The starting design is a 64-residue minibinder that lays two helices across several strands and an adjoining loop of its target, a cyclase from Actinomycetes.

Target sequence: MTQVQIECLVKGFPRQEVYETLKDADVYRRNAPDRVKSVETAASLDGKGAVTDWEVYFRNGLLAWSEQDFYDDEACVLSFEQIDGDFDTFEGSWVAADGDEPDEVKLVFRADFDFGVPSLESIVAPVAVRVLTQTMSNIVLQVFPGSSIVQ

Starting binder sequence: MSAEEIRREMKESQERIKELRKALFEAIERGASKEEVERLMMELNLEKIKLKDLALMMIKAKNQ

In silico complex, binder last:
Amino acid sequence: MTQVQIECLVKGFPRQEVYETLKDADVYRRNAPDRVKSVETAASLDGKGAVTDWEVYFRNGLLAWSEQDFYDDEACVLSFEQIDGDFDTFEGSWVAADGDEPDEVKLVFRADFDFGVPSLESIVAPVAVRVLTQTMSNIVLQVFPGSSIVQ
Amino acid sequence: MSAEEIRREMKESQERIKELRKALFEAIERGASKEEVERLMMELNLEKIKLKDLALMMIKAKNQ
Repeated sequence: MTQVQIECLVKGFPRQEVYETLKDADVYRRNAPDRVKSVETAASLDGKGAVTDWEVYFRNGLLAWSEQDFYDDEACVLSFEQIDGDFDTFEGSWVAADGDEPDEVKLVFRADFDFGVPSLESIVAPVAVRVLTQTMSNIVLQVFPGSSIVQ
Repeated sequence: MSAEEIRREMKESQERIKELRKALFEAIERGASKEEVERLMMELNLEKIKLKDLALMMIKAKNQ
């Protein structure tokens, strides 16, 4: 099992706005078109989540999966879990929390994943960590000017 | 339906999808007829639709 975590500090944007921006799946395609080939969302009628289908360029091909997304709009938590696709397991979250200062949002992305083929895992997982970390970091920096990545 | 019942149905659907993918792969490798391959593809797609419907139901159940 492989883990990725990215902590960001976002200043100058309301917490709810930060969360709502990252909840919009099209944000990822618009801000990382060289990585995200397609994304299609079917929202639940009650607005509490969605099923999202992804195609992402990875290595020399595509990763494709469907996930269920859970929206906790009050807590500003977006959770996701693959229901079918190229991972063996894939789950994670975005959490937008109040920062230490009034105009600051602490934004954390976390993903846990496994490809289910041990002989390939040692080769593929480091690439996936690098790609996911770089892609999500770059999206945050593009969408929220003045933000920073905390290592 | 309860969250537990939906989760069970989703797992069963996921298992059927795995079986259909294997059957489709094997049919293509042995050179099965176009009609057999198309039937397997249709069954797989219908099961994926069912899984997505169950996943949307799970979203509602989990908010209890």

On the binder's first helix, Met10 rests against target Ile83, Gln14 hydrogen-bonds to that residue's backbone, and Arg21 forms a salt bridge with target Asp84. On the second, Leu51 and Ala55 also meet Ile83, while Lys52 lies over target Val51 and pairs with Asp53. Binder Leu56, Ile59, Lys62 and Asn63 cover a patch formed by target Ser44, Lys48 to Val51, and Phe70.

All structures and binding effects here come from computation, not experiment. Each variant is made from and compared with the parent, the best design so far.

The I17R variant is far less likely to bind, by the model. Binder Ile17 only grazes target Asp84, and although arginine might seem a natural partner for that acid, the variant cannot be placed reliably. The contacts do not explain why.

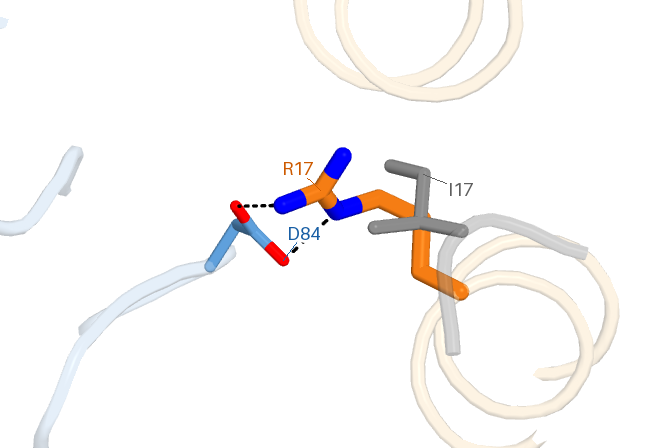
Close-up of I17R, with the old side chain gray, the new one orange and target Asp84 blue. Throughout, dashed lines are the polar contacts of just the one model drawn; only those that persist from model to model count as bonds in the text.

Combining K48L with I59Y lowers the modelled likelihood of binding. Binder Leu48 sits against target Asp84, which the lysine only brushes, but offers it no positive charge. Binder Tyr59 adds hydrogen bonds to the backbone of target Ala50 and Asp69, while binder Leu56 and Lys62 lose target Ala50 and Phe70. Either substitution could be responsible.

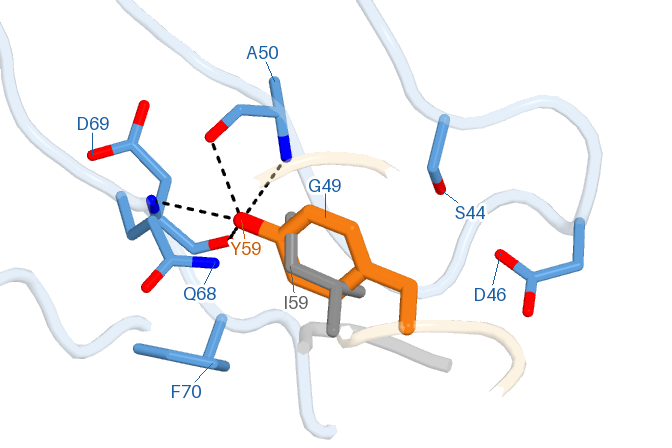
I59Y among target residues including Ala50, Asp69 and Phe70.

With I59Q and K62F, the model finds binding much less likely. In the parent, both binder positions touch target Phe70, and Ile59 also covers target Lys48, Gly49 and Ala50. The variant has no dependable placement, so lost hydrophobic cover at 59 is only a possible cause.

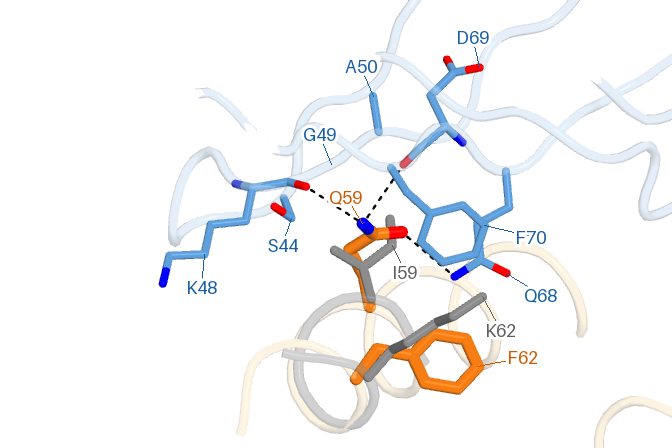
I59Q and K62F near target Lys48, Gly49, Ala50 and Phe70.

A variant carrying A55T and N63W is much less likely to bind, according to the model. Binder Ala55 originally meets target Ile83, and Asn63 meets target Lys48. Both replacements add bulk and might crowd the interface, but the predicted arrangement is too uncertain to tell.

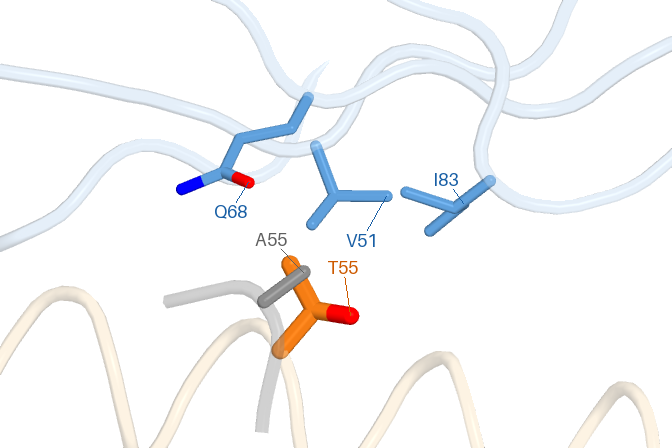
A55T beside target Val51, Gln68 and Ile83.

Q14S together with L51F sharply reduces the computed chance of binding. Both original binder residues engage target Ile83, and the variant finds no convincing position. Serine may be too short to reach the backbone, or phenylalanine too large for the leucine's space.

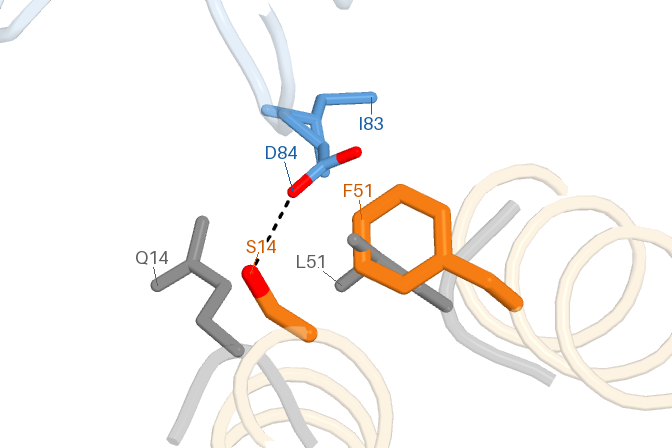
Q14S and L51F with target Ile83 and Asp84.

I59R makes predicted binding far less likely. No trustworthy complex emerges, which suggests that a long, charged side chain is a poor replacement for the compact isoleucine against target Gly49, Ala50 and Phe70.

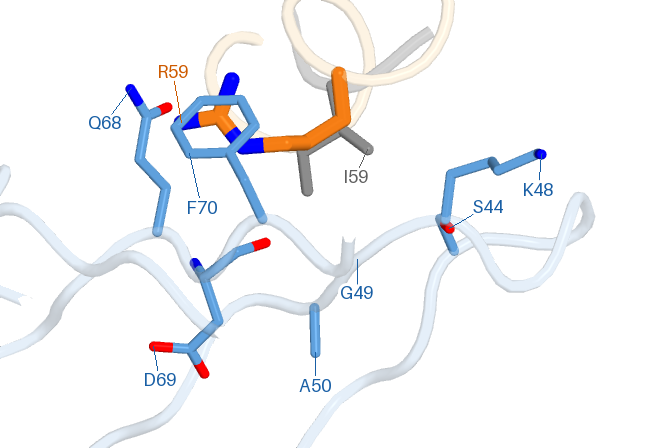
I59R laid onto the parent's pose, near target Gly49, Ala50 and Phe70.

After M10A, binding is far less likely in the model. Binder Met10 reaches target Ile83, whereas alanine makes no lasting contact. The methionine's length probably helps the first helix enclose that hydrophobic side chain.

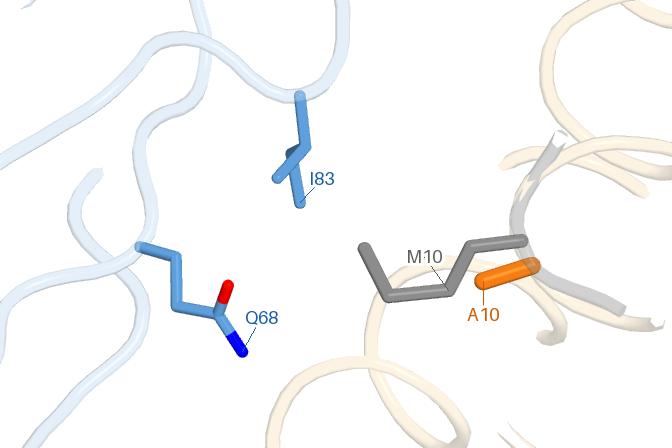
M10A with target Gln68 and Ile83.

The model rates A55S less likely to bind. Binder Ala55 nestles against target Ile83, but serine only skims target Val51, Gln68 and Ile83. Its hydroxyl may give up water in this largely nonpolar spot without gaining a good partner.

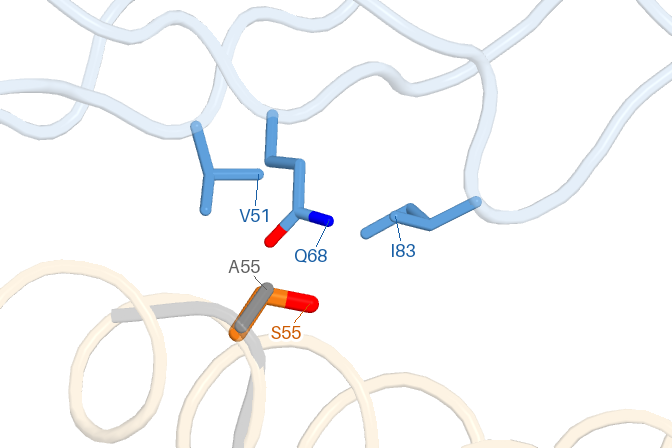
A55S beside target Val51, Gln68 and Ile83.

K48D with K52E leaves the design far less likely to bind, by the model. The salt bridge from binder Lys52 to target Asp53 is gone, and the binder docks differently: its Glu52 pairs with target Arg59 and touches Val127, while its Asp48 has no stable contact. Repulsion from target Asp53 and Asp84 plausibly disfavors the original site.

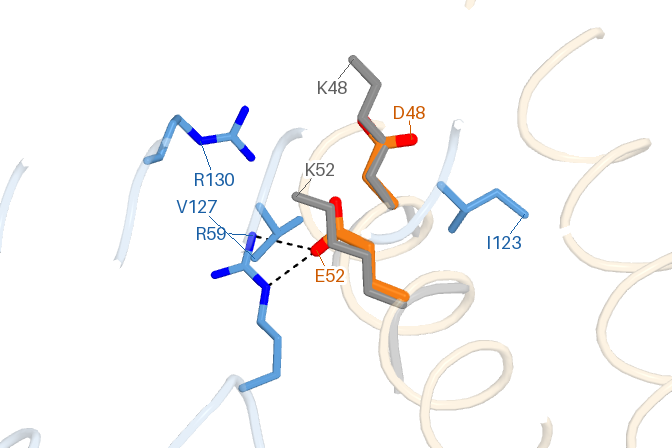
K48D and K52E, with the old binder laid onto the new pose near target Arg59, Ile123, Val127 and Arg130.

I59Y alone is less likely to bind in the prediction. The tyrosine again hydrogen-bonds to the backbone of target Ala50 and Asp69, and binder Leu56 and Lys62 again lose target Ala50 and Phe70. The ring seems to unsettle its neighbors at a cost that the new bonds do not repay.

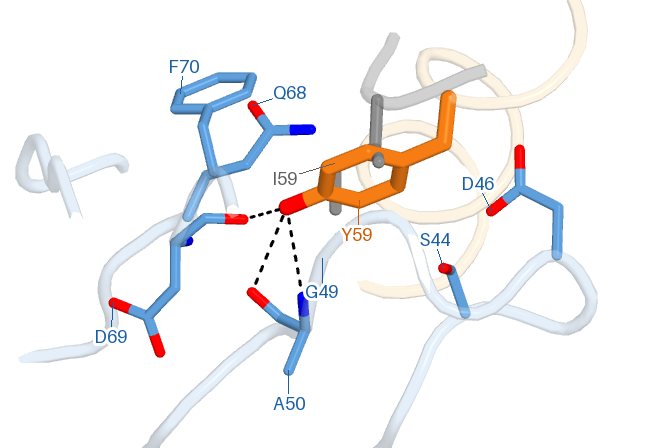
I59Y with target Gly49, Ala50, Asp69 and Phe70.

Pairing A55K with K62W greatly lowers the predicted likelihood of binding. A long, charged residue replaces the alanine facing target Ile83, and a large ring replaces the lysine on target Phe70. Crowding is plausible, but there is no reliable complex to inspect.

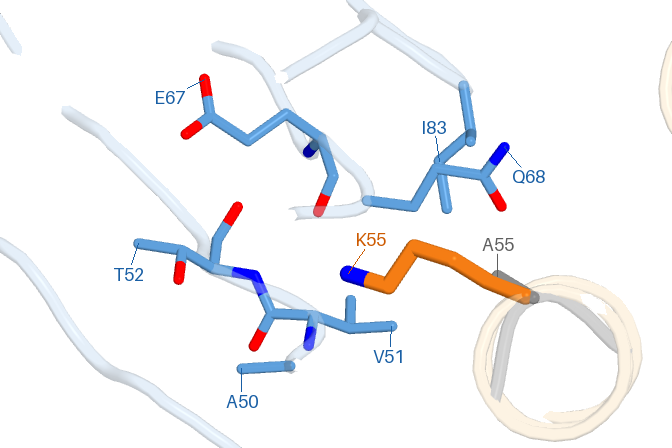
A55K laid onto the parent's pose, near target Val51, Gln68 and Ile83.

For A55Y plus L56I, modelled binding is much less likely. Tyrosine may not fit the alanine's space by target Ile83, and isoleucine branches differently from the leucine covering target Ser44, Ala50 and Val51. The docking is uncertain, and the two effects cannot be separated.

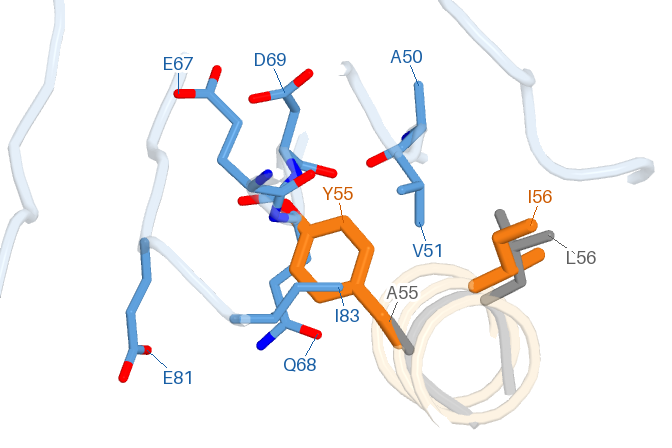
A55Y and L56I laid onto the parent's pose, near target Ala50, Val51, Gln68 and Ile83.

The K52F and M58W variant is far less likely to bind, the model predicts. It removes the salt bridge to target Asp53 and adds bulk where binder Met58 lightly meets target Gln68 and Phe70. Either change might explain why no clear binding mode appears.

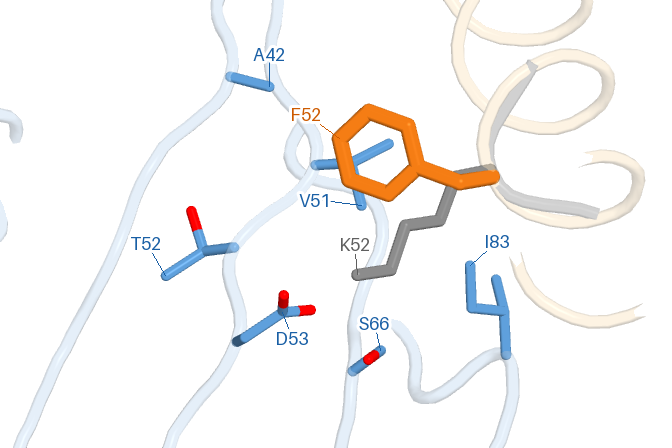
K52F laid onto the parent's pose, near target Val51, Asp53 and Ile83.

The M58H variant is more likely to bind, by the model, and becomes the parent. Where methionine only brushes target Gln68 and Phe70, binder His58 hydrogen-bonds to Gln68. A compact polar ring appears to suit that amide.

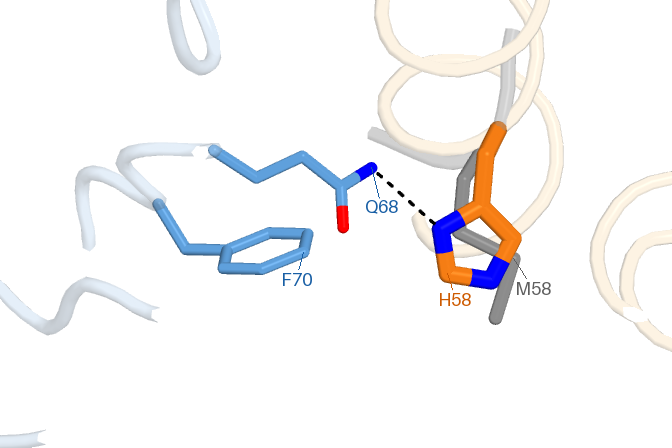
M58H with target Gln68 and Phe70.

E9L together with K60I raises the predicted likelihood of binding, and both join His58 in the new parent. Binder position 9 has no persistent target contact before or after. Binder Ile60 keeps the lysine's contact with target Asp46 and adds Leu45. That hydrophobic contact could explain the gain, although neither substitution is tested alone.

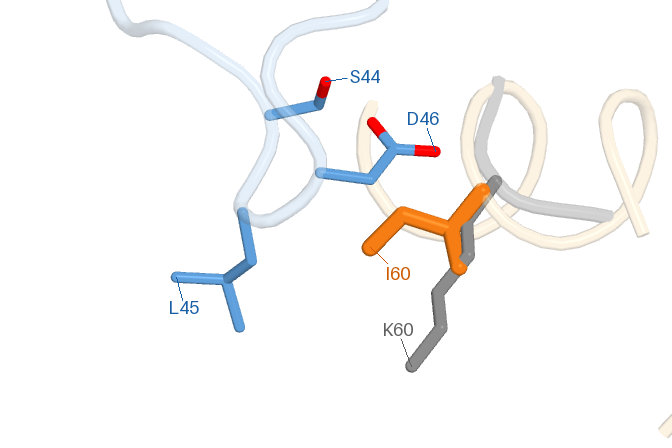
K60I beside target Ser44, Leu45 and Asp46.

With I60V, the design is about as likely to bind in the model, and the parent keeps Ile60. Valine retains target Asp46 but loses Leu45, which cautions against crediting the previous gain to the Leu45 contact.

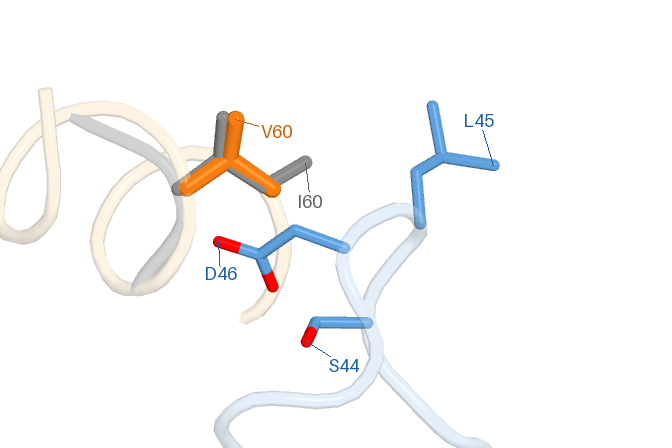
I60V beside target Ser44, Leu45 and Asp46.

I59Q by itself makes binding much less likely, as computed. The glutamine hydrogen-bonds to target Gln68 and the backbone of target Lys48, and binder Asn63 gains a bond to target Asp46. However, position 59 no longer covers target Ala50, and binder Ala55 and Ile60 lose their packing against target Gln68 and Asp46. As with tyrosine, polar bonds seem a poor exchange for isoleucine's fit.

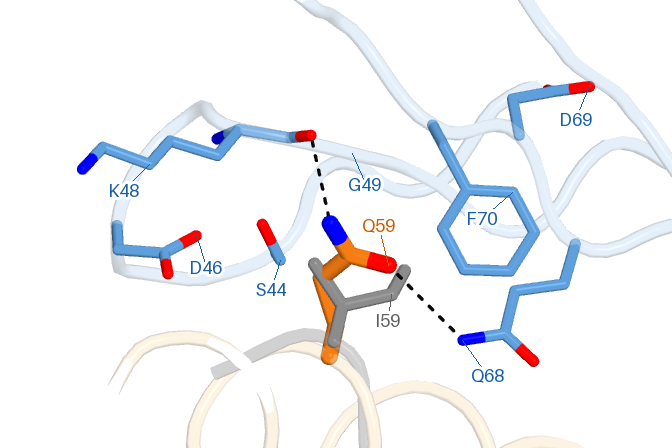
I59Q among target Asp46, Lys48, Gln68 and Phe70.

M10Q with H58M is less likely to bind, by the model. Binder Met10 only grazes target Gln68 and Ile83 in this parent, and Gln10 forms a hydrogen bond to Gln68. Meanwhile Gln68 loses its bonds to binder His58 and the Ala55 backbone, along with its contact with binder Ile59, though Ala55 regains target Ile83. This fits a useful role for His58, but M10Q may contribute too.

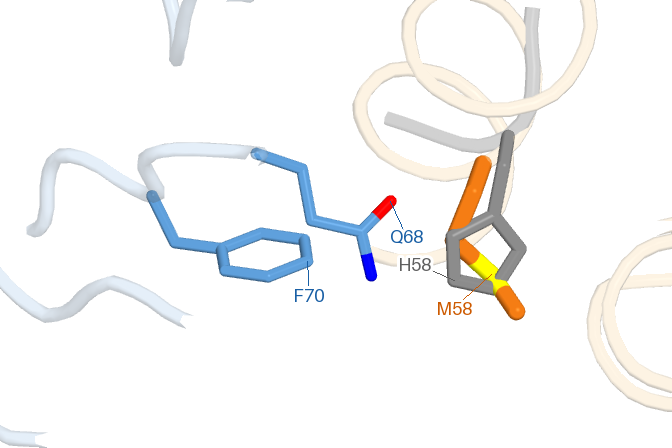
H58M with target Gln68 and Phe70.

The best design overall carries E9L, M58H and K60I. It is predicted to be far more likely to bind than the start, and its interface is modelled with confidence.

Final binder sequence: MSAEEIRRLMKESQERIKELRKALFEAIERGASKEEVERLMMELNLEKIKLKDLALMHIIAKNQ

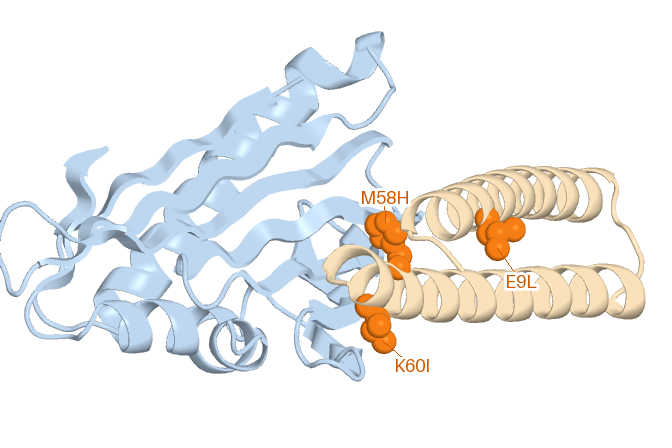
The final complex, with the target pale blue, the binder pale orange, and E9L, M58H and K60I as orange spheres.

Against this target, the predictions favor a close-fitting nonpolar center on the binder: small Ala55, Leu56 over target Ala50 and Val51, and Ile59 against target Gly49 and Phe70. Near target Ile83, the best design keeps binder Leu51, the hydrogen-bonding Gln14, and Met10, which is strongly preferred to alanine. Positively charged binder Arg21 and Lys52 pair with target Asp84 and Asp53, and binder His58 supplies a polar partner for target Gln68. At binder position 60, isoleucine and valine serve about equally.

The predictions disfavor arginine at binder position 17, serine at 55, and glutamine, arginine or tyrosine at 59. Bulky residues at 55, aromatics at 62 and acids at 48 and 52 also look unpromising, though they appear only in paired substitutions. New hydrogen bonds seem best sought where they leave the existing packing intact.